The target is a HEAT repeat domain-containing protein.

Target sequence: MSCATSEAALVALDQIDRDHYADRLEAVLSDDHHAARRNALISLFKLRGEDVLDDAIGLAADPSDRVRKWAAHVLGGIDDDRARTTLEGLAMSDDSDIVALTARHARSVDPDRFRRRFAGALEEGDTLLPGEDLLNRQPTL

Starting nanobody (VHH), numbered sequentially along the chain: EVQLVESGGGVVQPGGSLRLSCVASRIDIKYLTIAWYRQTPGNQRDWLATITPKGRTNYADSVKGRFTVSRDNAKNTVYLQMNSLRPEDTALYYCRDVENNYWGQGTLVTVSS

Predicted complex (target, then binder):
């Protein structure tokens, strides 16, 4: 099953029940494909905000640096000491330069400003990583 | 200080099973995300499995179907059940508190015919 097929199925369920949709996304956090895990985390953050803290911390240990990078982004949008501590670990110890750099940047960003980007349109001129436009749009991959 | 102590390592024949334990002190493990890693000499630590406080698990492809991570909050312990062991599973096995980036000292698993 391709990553795009999994995302399309989740979007189709969005119209039925938000709780049902969130439960389906939580199951996708363990999918074999890294892109599905990444997109499920982003979608859960949009739906539940700071309640995804434990899931984001779990994915900070993901074998894919793409998933760990997005875990760092999500943790940057959560105003919580556990999120900050996890980001410190990623910044200091992650073997991927992009993950460590992302975590360092996320530690310096105001969580409330970061959350506004998730809730609204992307601000002109902001530096965002590839794929961030999915945060406020329908899944495309 | 938070400490993680691994145990349960040993020598086992191929096809055998072992259960590793990761016991936490000075913190309630039910609030922790715990990951298991292994390391052979001269190599980086390889991620194997993760368990979150909600009980969600993820596994590396190399161990999926053979290894199972679980938690027993009453004993403040996370387990790694290793079945169908192979010589390439020979390594030093670590548990990690992902949130606080603390590592145990490791327990040695040797799979030898």
């Amino acid at each position: 099953m391709s990553c795009a097929t999994s995302e399309a199925a989740l979007v189709a369920l969005d119209q039925i029940d938000r709780d049902h949709y969130a439960d389906r996304l939580e199951a996708v956090l363990s999918d074999d494909h890294h892109a599905a895990r990444r997109n499920a985390l982003i979608s859960l953050f949009k739906l539940r905000g700071e309640d995804v803290l434990d899931d984001a911390i779990g994915l900070a240990a993901d074998p894919s640096d793409r998933v760990r990078k997005w875990a760092a982004h999500v943790l940057g949008g959560i105003d919580d000491d556990r999120a900050r501590t996890t980001l410190e670990g990623l910044a200091m110890s992650d073997d991927s330069d992009i993950v460590a750099l992302t975590a360092r940047h996320a530690r310096s960003v105001d969580p409330d400003r970061f959350r506004r980007r998730f809730a609204g349109a992307l601000e002109e001129g902001d530096t965002l990583l590839p794929g961030e436009d999915l945060l406020n749009r329908q899944p495309t991959l | 200080e938070v400490q993680l102590v691994e145990s349960g390592g040993g020598v086992v024949q191929p096809g055998g099973s072992l259960r590793l334990s990761c016991v936490a002190s000075r913190i309630d493990i039910k609030y922790l995300t715990i990951a298991w890693y292994r390391q052979t000499p001269g190599n980086q630590r390889d991620w194997l499995a993760t368990i979150t406080p909600k009980g969600r698990t993820n596994y590396a492809d190399s161990v999926k179907g053979r290894f199972t991570v679980s938690r027993d909050n009453a004993k403040n312990t996370v387990y790694l059940q290793m079945n169908s062991l192979r010589p390439e599973d020979t390594a030093l096995y670590y548990c990690r508190d992902v949130e606080n980036n603390y590592w145990g000292q490791g327990t040695l698993v040797t799979v030898s015919s």

All structures and binding effects described here are computed, and none has been tested experimentally.

## Variant 1

The edit p.Asn100Ser shortens a binder CDR3 residue that only grazes target Thr85. The binder with this edit is predicted to underperform the starting design, which remains the baseline. No reliable pose emerges, and the marginal original contact does not explain the loss.

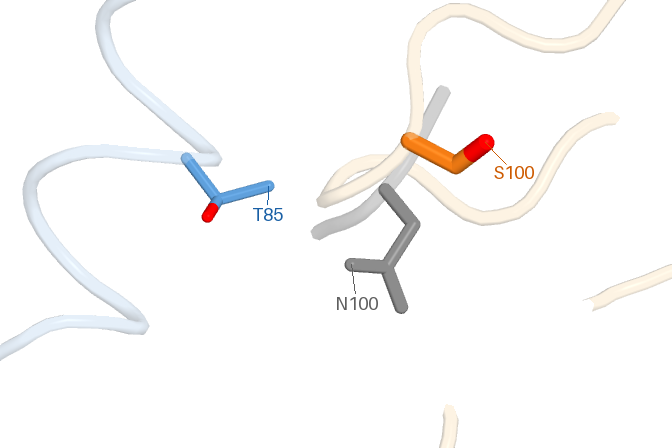
The p.Asn100Ser site near target Thr85, with the old side chain in gray, the new one in orange and target residues in blue. In every panel, a dashed line is a polar contact in that particular model; the text goes by what most predictions agree on, which may be fewer bonds.

## Variant 2

In CDR1, p.Tyr31Trp enlarges an aromatic residue whose backbone hydrogen-bonds to target Arg82. In the model, the edit renders the binder about as sticky as before, and it is not kept. The hydrogen bond persists, and binder Thr33 gains contact with target Ile57. A backbone interaction probably depends little on which ring is attached.

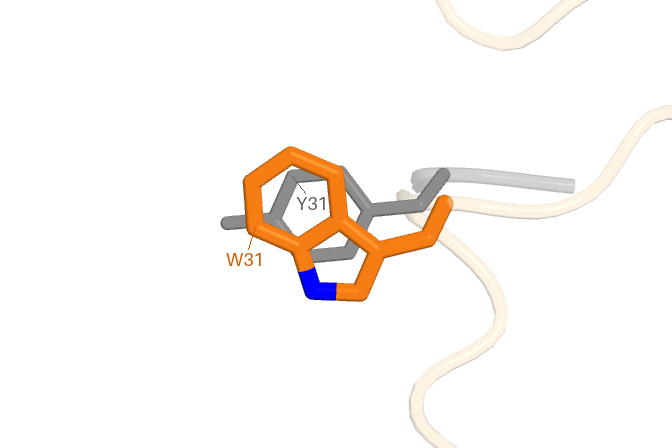
Close-up of p.Tyr31Trp, with no target residue near enough to be drawn.

## Variant 3

The edit p.Thr33Leu places a longer, nonpolar side chain at a CDR1 position resting against target Gly58. In this binder, it reduces predicted binding, so threonine stays. The complex cannot be modeled with confidence. Glycine allows a close approach to the target helix, and leucine may be too bulky for that spacing.

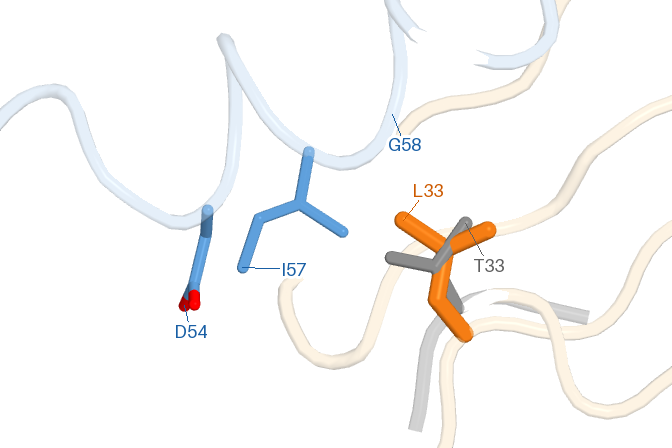
Close-up of p.Thr33Leu with target Asp54, Ile57 and Gly58.

## Variant 4

At the same position, p.Thr33Val exchanges the hydroxyl of the threonine facing target Gly58 for a methyl group. This binder is predicted to outbind the baseline by a wide margin and replaces it. Binder Val33 packs against target Asp54 and Ile57, which also gain contacts with binder Thr52 and Val98, respectively. Binder Lys54 no longer lies near the like-charged target Arg48. Valine probably suits the site because it keeps threonine's size and branching while offering the helix a wholly nonpolar surface.

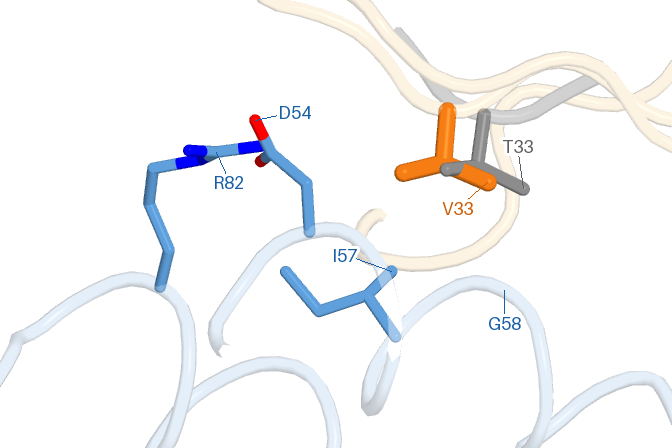
Close-up of p.Thr33Val with target Asp54, Ile57, Gly58 and Arg82.

## Variant 5

The edit p.Val33Ala trims the binder side chain lying against target Asp54 and Ile57. It renders the modeled binder far less sticky, and valine is retained. Alanine still reaches target Ile57, but neither it nor binder Thr52 packs against target Asp54. A methyl group seems to underfill the site, despite a new contact between binder Val98 and target Ala60.

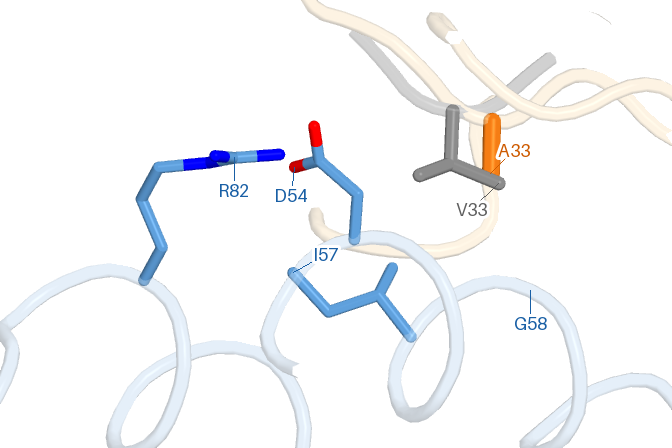
Close-up of p.Val33Ala with target Asp54, Ile57, Gly58 and Arg82.

## Variant 6

In CDR2, p.Asn58Asp puts a negative charge on a residue that touches target Ser30. The edit sharply reduces predicted binding and is dropped. No dependable pose is found. Because the shape hardly changes, the likely cost is stripping water from a carboxylate beside an already acidic surface.

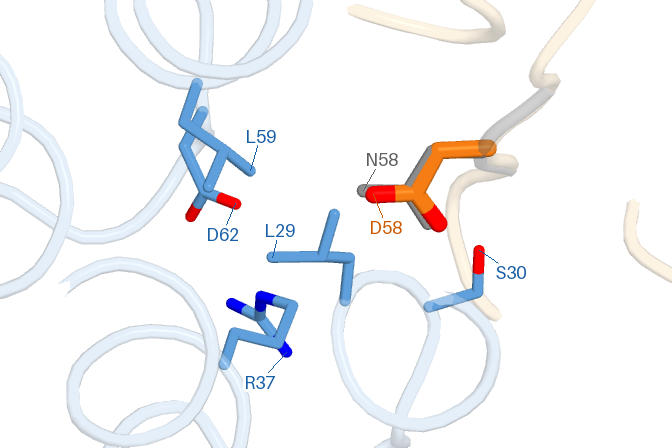
The p.Asn58Asp variant laid onto the baseline pose, with target Leu29, Ser30, Arg37, Leu59 and Asp62.

## Variant 7

The pair p.Lys54Arg/p.Arg56Phe alters CDR2. Binder Lys54 has no stable partner, whereas binder Arg56 forms salt bridges with target Glu26 and Asp55, hydrogen-bonds to the Glu26 backbone and packs against target Glu26 and Leu29. The binder with both edits is expected to underperform the baseline, and neither is kept.

Binder Arg54 takes over both salt bridges but approaches the positive target Arg48. The phenylalanine lies against target Leu29 and Ser30, and binder Val33 loses contact with target Asp54. Repulsion or the missing hydrogen bond could be responsible, but the edits' effects cannot be separated.

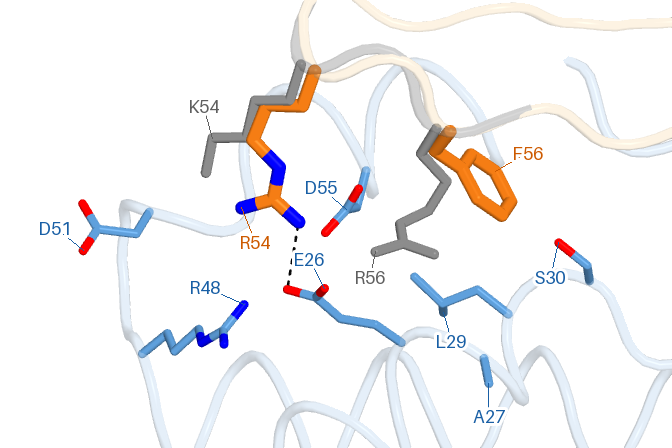
Close-up of p.Lys54Arg/p.Arg56Phe with target residues including Glu26, Leu29, Ser30, Arg48 and Asp55.

## Variant 8

The edit p.Asn58His introduces a polar ring where the binder's asparagine meets target Ser30. In the model, it leaves the binder roughly as sticky as the baseline, which stands. Histidine hydrogen-bonds to target Ser30 and touches target Leu29, while binder Arg56 adds packing against target Asp55. The position appears to accept a larger, mostly neutral group more readily than an acid, although the extra contacts bring no clear gain.

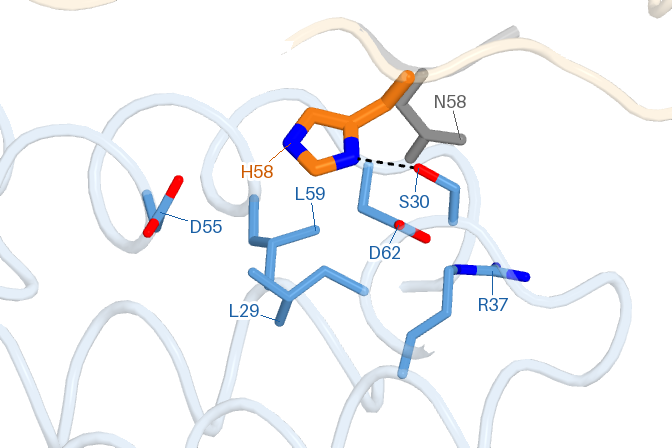
Close-up of p.Asn58His with target residues including Leu29, Ser30, Arg37 and Asp55.

## Variant 9

In CDR3, p.Glu99Asp shortens an acid that packs against target Ile57 and Arg82 and forms a salt bridge with the latter. The edit boosts predicted binding and enters the baseline. Aspartate keeps the salt bridge and the Ile57 contact, and its backbone now hydrogen-bonds with target Thr86. Binder Asn101 settles against target Gly89, although binder Val33 loses contact with target Asp54. The shorter side chain plausibly draws the loop closer to the helix while preserving the charge pair.

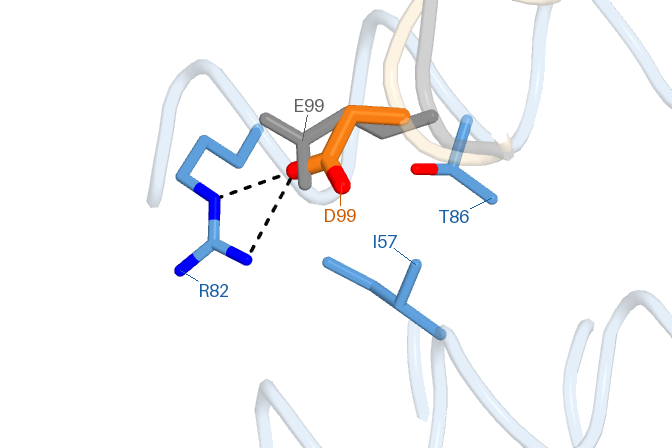
Close-up of p.Glu99Asp with target Ile57, Arg82 and Thr86.

## Variant 10

The pair p.Val33Ile/p.Asp99Glu adds a carbon to each of two binder side chains. The valine contacts target Ile57 and Gly58, and the aspartate engages target Ile57, Arg82 and Thr86. This binder is predicted to fall far short of the baseline and is set aside. Its placement on the target is uncertain. Crowding at binder position 33 and reversal of the preceding gain could both contribute.

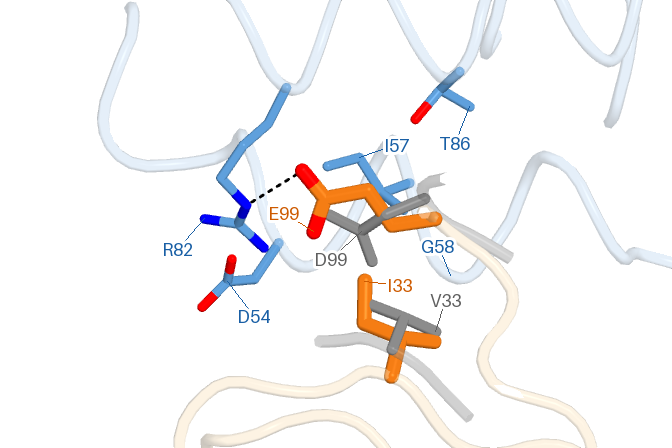
Close-up of p.Val33Ile/p.Asp99Glu with target Asp54, Ile57, Gly58, Arg82 and Thr86.

## Variant 11

The edits p.Thr52Tyr/p.Val98Asp change a CDR2 threonine touching target Asp54 and a CDR3 valine touching target Ile57 and Ala61. Together they render the modeled binder much less sticky, and both are discarded. No trustworthy pose results. Tyrosine may be too large, and aspartate would bring charge to a nonpolar patch, but neither effect is isolated.

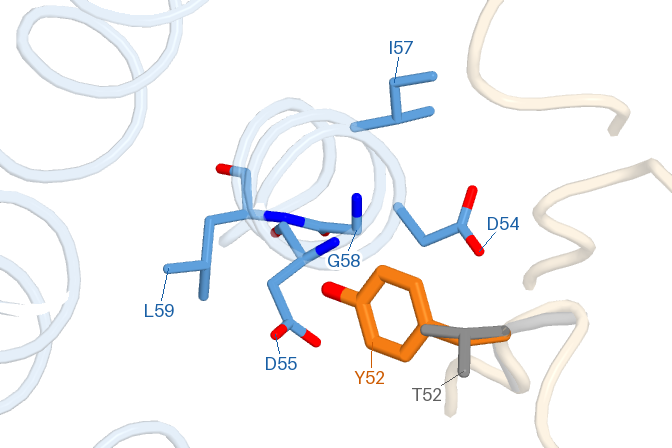
The p.Thr52Tyr site, with the variant laid onto the baseline pose near target Asp54, Asp55, Ile57, Gly58 and Leu59.

## Variant 12

Here p.Val33Ile is made alone, enlarging the binder residue that rests on target Ile57 and Gly58. In this binder, it greatly reduces predicted binding, so valine stays. The model yields no reliable contacts. This edit could by itself account for the loss in variant 10, and alongside the leucine and alanine results it suggests a space closely matched to valine.

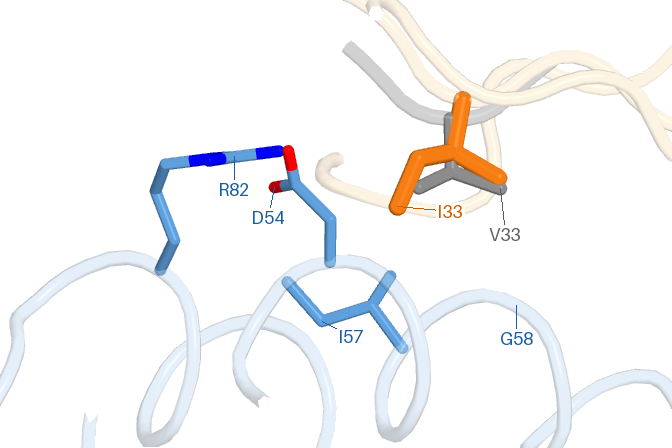
Close-up of p.Val33Ile with target Asp54, Ile57, Gly58 and Arg82.

## Variant 13

The pair p.Leu32Lys/p.Pro53Ala replaces a CDR1 leucine that only brushes target Arg82 and a CDR2 proline packed against target Asp54. The binder with these edits is predicted to outbind the baseline, and both are carried forward.

The lysine remains peripheral. Target Asp54 now forms hydrogen bonds with binder Thr52, in place of simple packing, and with the backbones of binder Ala53 and Lys54, the latter also packing against it. Binder Asn58 loses a hydrogen bond to the backbone of target Leu29. Replacing proline frees a backbone NH and may let the loop cradle the carboxylate, although neither edit is tested alone.

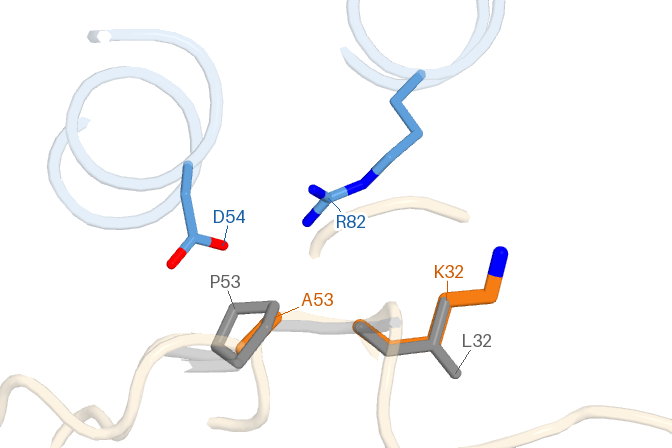
Close-up of p.Leu32Lys/p.Pro53Ala with target Asp54 and Arg82.

## Variant 14

The edit p.Ala53Asn adds an amide to a binder residue whose backbone bonds to target Asp54. It renders the binder less sticky in the model and is not adopted. The backbone bond survives, and both the asparagine and binder Thr52 pack against target Asp54. These contacts do not explain the decline, though partly burying an unpaired amide might.

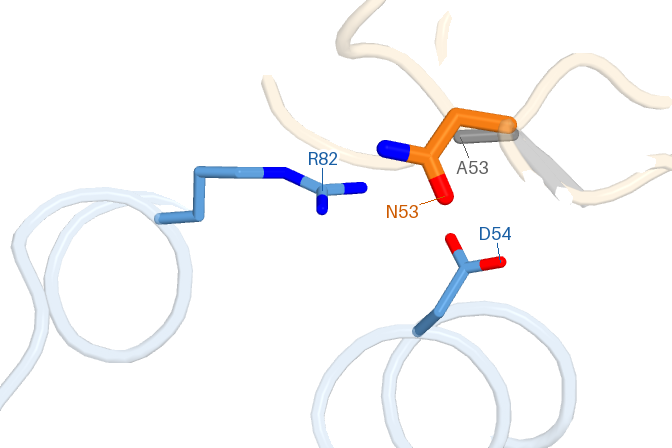
Close-up of p.Ala53Asn with target Asp54 and Arg82.

## Variant 15

In CDR2, p.Thr52Pro replaces the threonine that hydrogen-bonds to target Asp54. The edit strongly reduces computed binding, leaving the baseline unchanged. Proline scarcely reaches target Asp54, which also loses its bond to binder Ala53 and its packing with binder Lys54. Binder Val33 parts from target Gly58, while binder Arg56 gains contact with target Ala27. Proline cannot donate a hydrogen bond and probably distorts the loop as well.

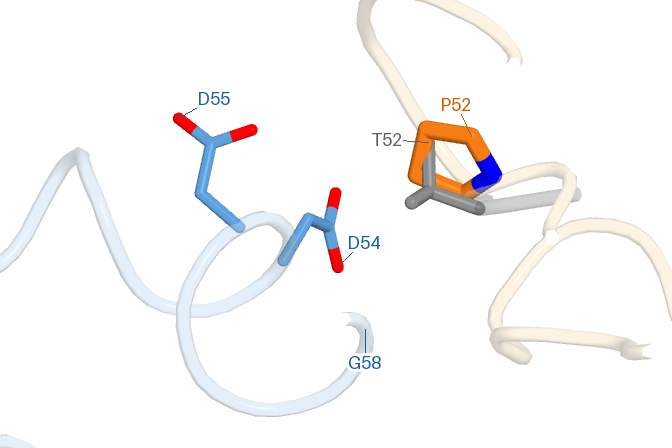
Close-up of p.Thr52Pro with target Asp54, Asp55 and Gly58.

## Variant 16

The edit p.Asn101Leu removes a CDR3 amide that lies against target Gly89 and hydrogen-bonds to target Ser93. This binder is predicted to underperform the baseline severely, and asparagine is retained. Leucine touches target Glu88 and Gly89 but lacks the hydrogen bond. Contacts also shift elsewhere: binder Val33 leaves target Gly58, while CDR2 gains hydrogen bonds to target Glu26 and Ser30. The polar link to target Ser93 may anchor this edge of the interface in a way that packing cannot.

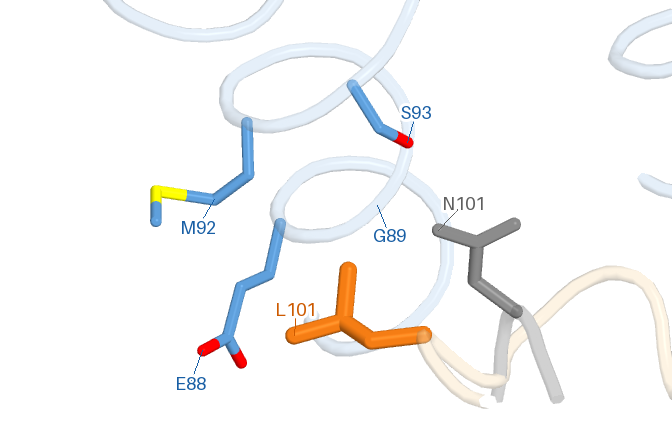
Close-up of p.Asn101Leu with target Glu88, Gly89, Met92 and Ser93.

## Variant 17

In CDR1, p.Lys32Tyr substitutes an aromatic ring for a lysine in glancing contact with target Arg82. The modeled binder is not appreciably more or less sticky, so lysine stays. Tyrosine makes equally little contact, suggesting that a positive charge is not needed here.

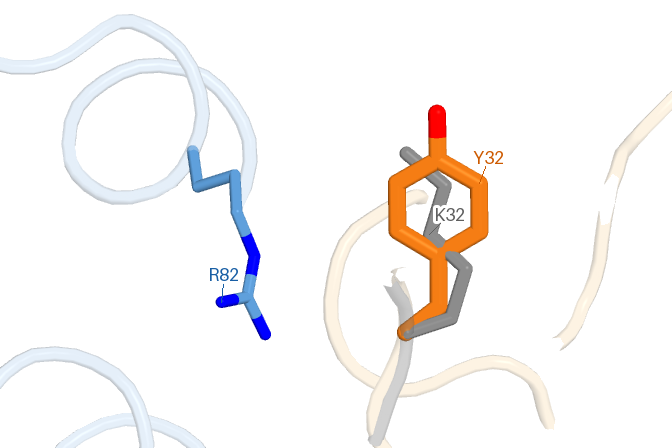
Close-up of p.Lys32Tyr with target Arg82.

## Variant 18

The pair p.Lys32Asn/p.Asp99Glu changes that same lysine near target Arg82 and the CDR3 aspartate that engages target Ile57, Arg82 and Thr86. In this binder, the edits reduce predicted binding and are not kept. The asparagine hardly meets the target. Glutamate preserves the salt bridge and the Ile57 contact but loses the backbone bond to target Thr86, and binder Val33 and Asn101 separate from target Gly58 and Gly89, respectively. Variant 9 is consistent with a cost from the longer acid, but an effect of the asparagine cannot be excluded.

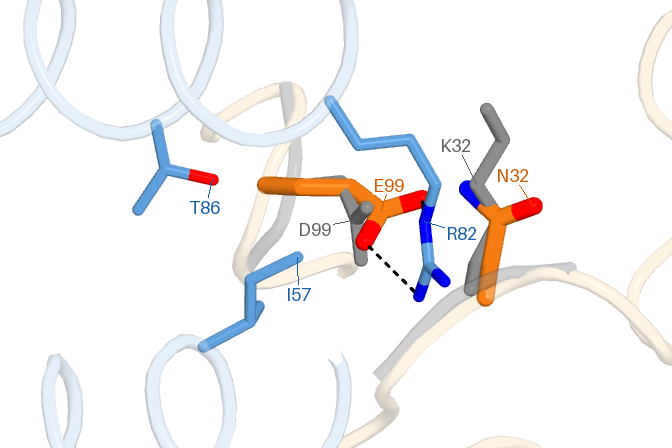
Close-up of p.Lys32Asn/p.Asp99Glu with target Ile57, Arg82 and Thr86.

## Final design and target preferences

The best design is variant 13, which carries p.Leu32Lys/p.Thr33Val/p.Pro53Ala/p.Glu99Asp. It is predicted to bind far better than the starting nanobody, with a confidently modeled interface.

Final sequence: EVQLVESGGGVVQPGGSLRLSCVASRIDIKYKVIAWYRQTPGNQRDWLATITAKGRTNYADSVKGRFTVSRDNAKNTVYLQMNSLRPEDTALYYCRDVDNNYWGQGTLVTVSS

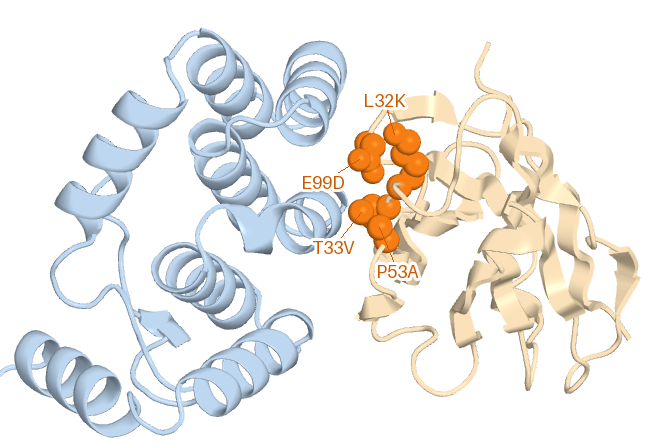
The final complex, with the target in pale blue, the binder in pale orange and side chains that differ from the start as orange spheres.

The predictions favor a compact nonpolar center, with binder Val33 and Val98 covering target Ile57, Gly58 and Ala61. Binder position 33 is especially selective: alanine appears too small, threonine too polar, and leucine and isoleucine too large.

Around this center, they favor well-placed polar groups. Binder Thr52 and the backbone of binder Ala53 and Lys54 hold target Asp54, while binder Arg56 pairs with target Glu26 and Asp55. In CDR3, the short acid Asp99 engages target Arg82 and Thr86, and binder Asn101 reaches target Ser93. Asparagine is also preferred to serine at binder position 100. Framework residues Trp47 and Lys64 contact target Pro63 and Asp32, respectively, but their importance is untested.

The models tolerate tryptophan at binder position 31, tyrosine at 32 and histidine at 58. They disfavor proline at 52, asparagine at 53, aspartate at 58 and leucine at 101. Overall, they favor a close fit and preserved hydrogen bonds over added bulk.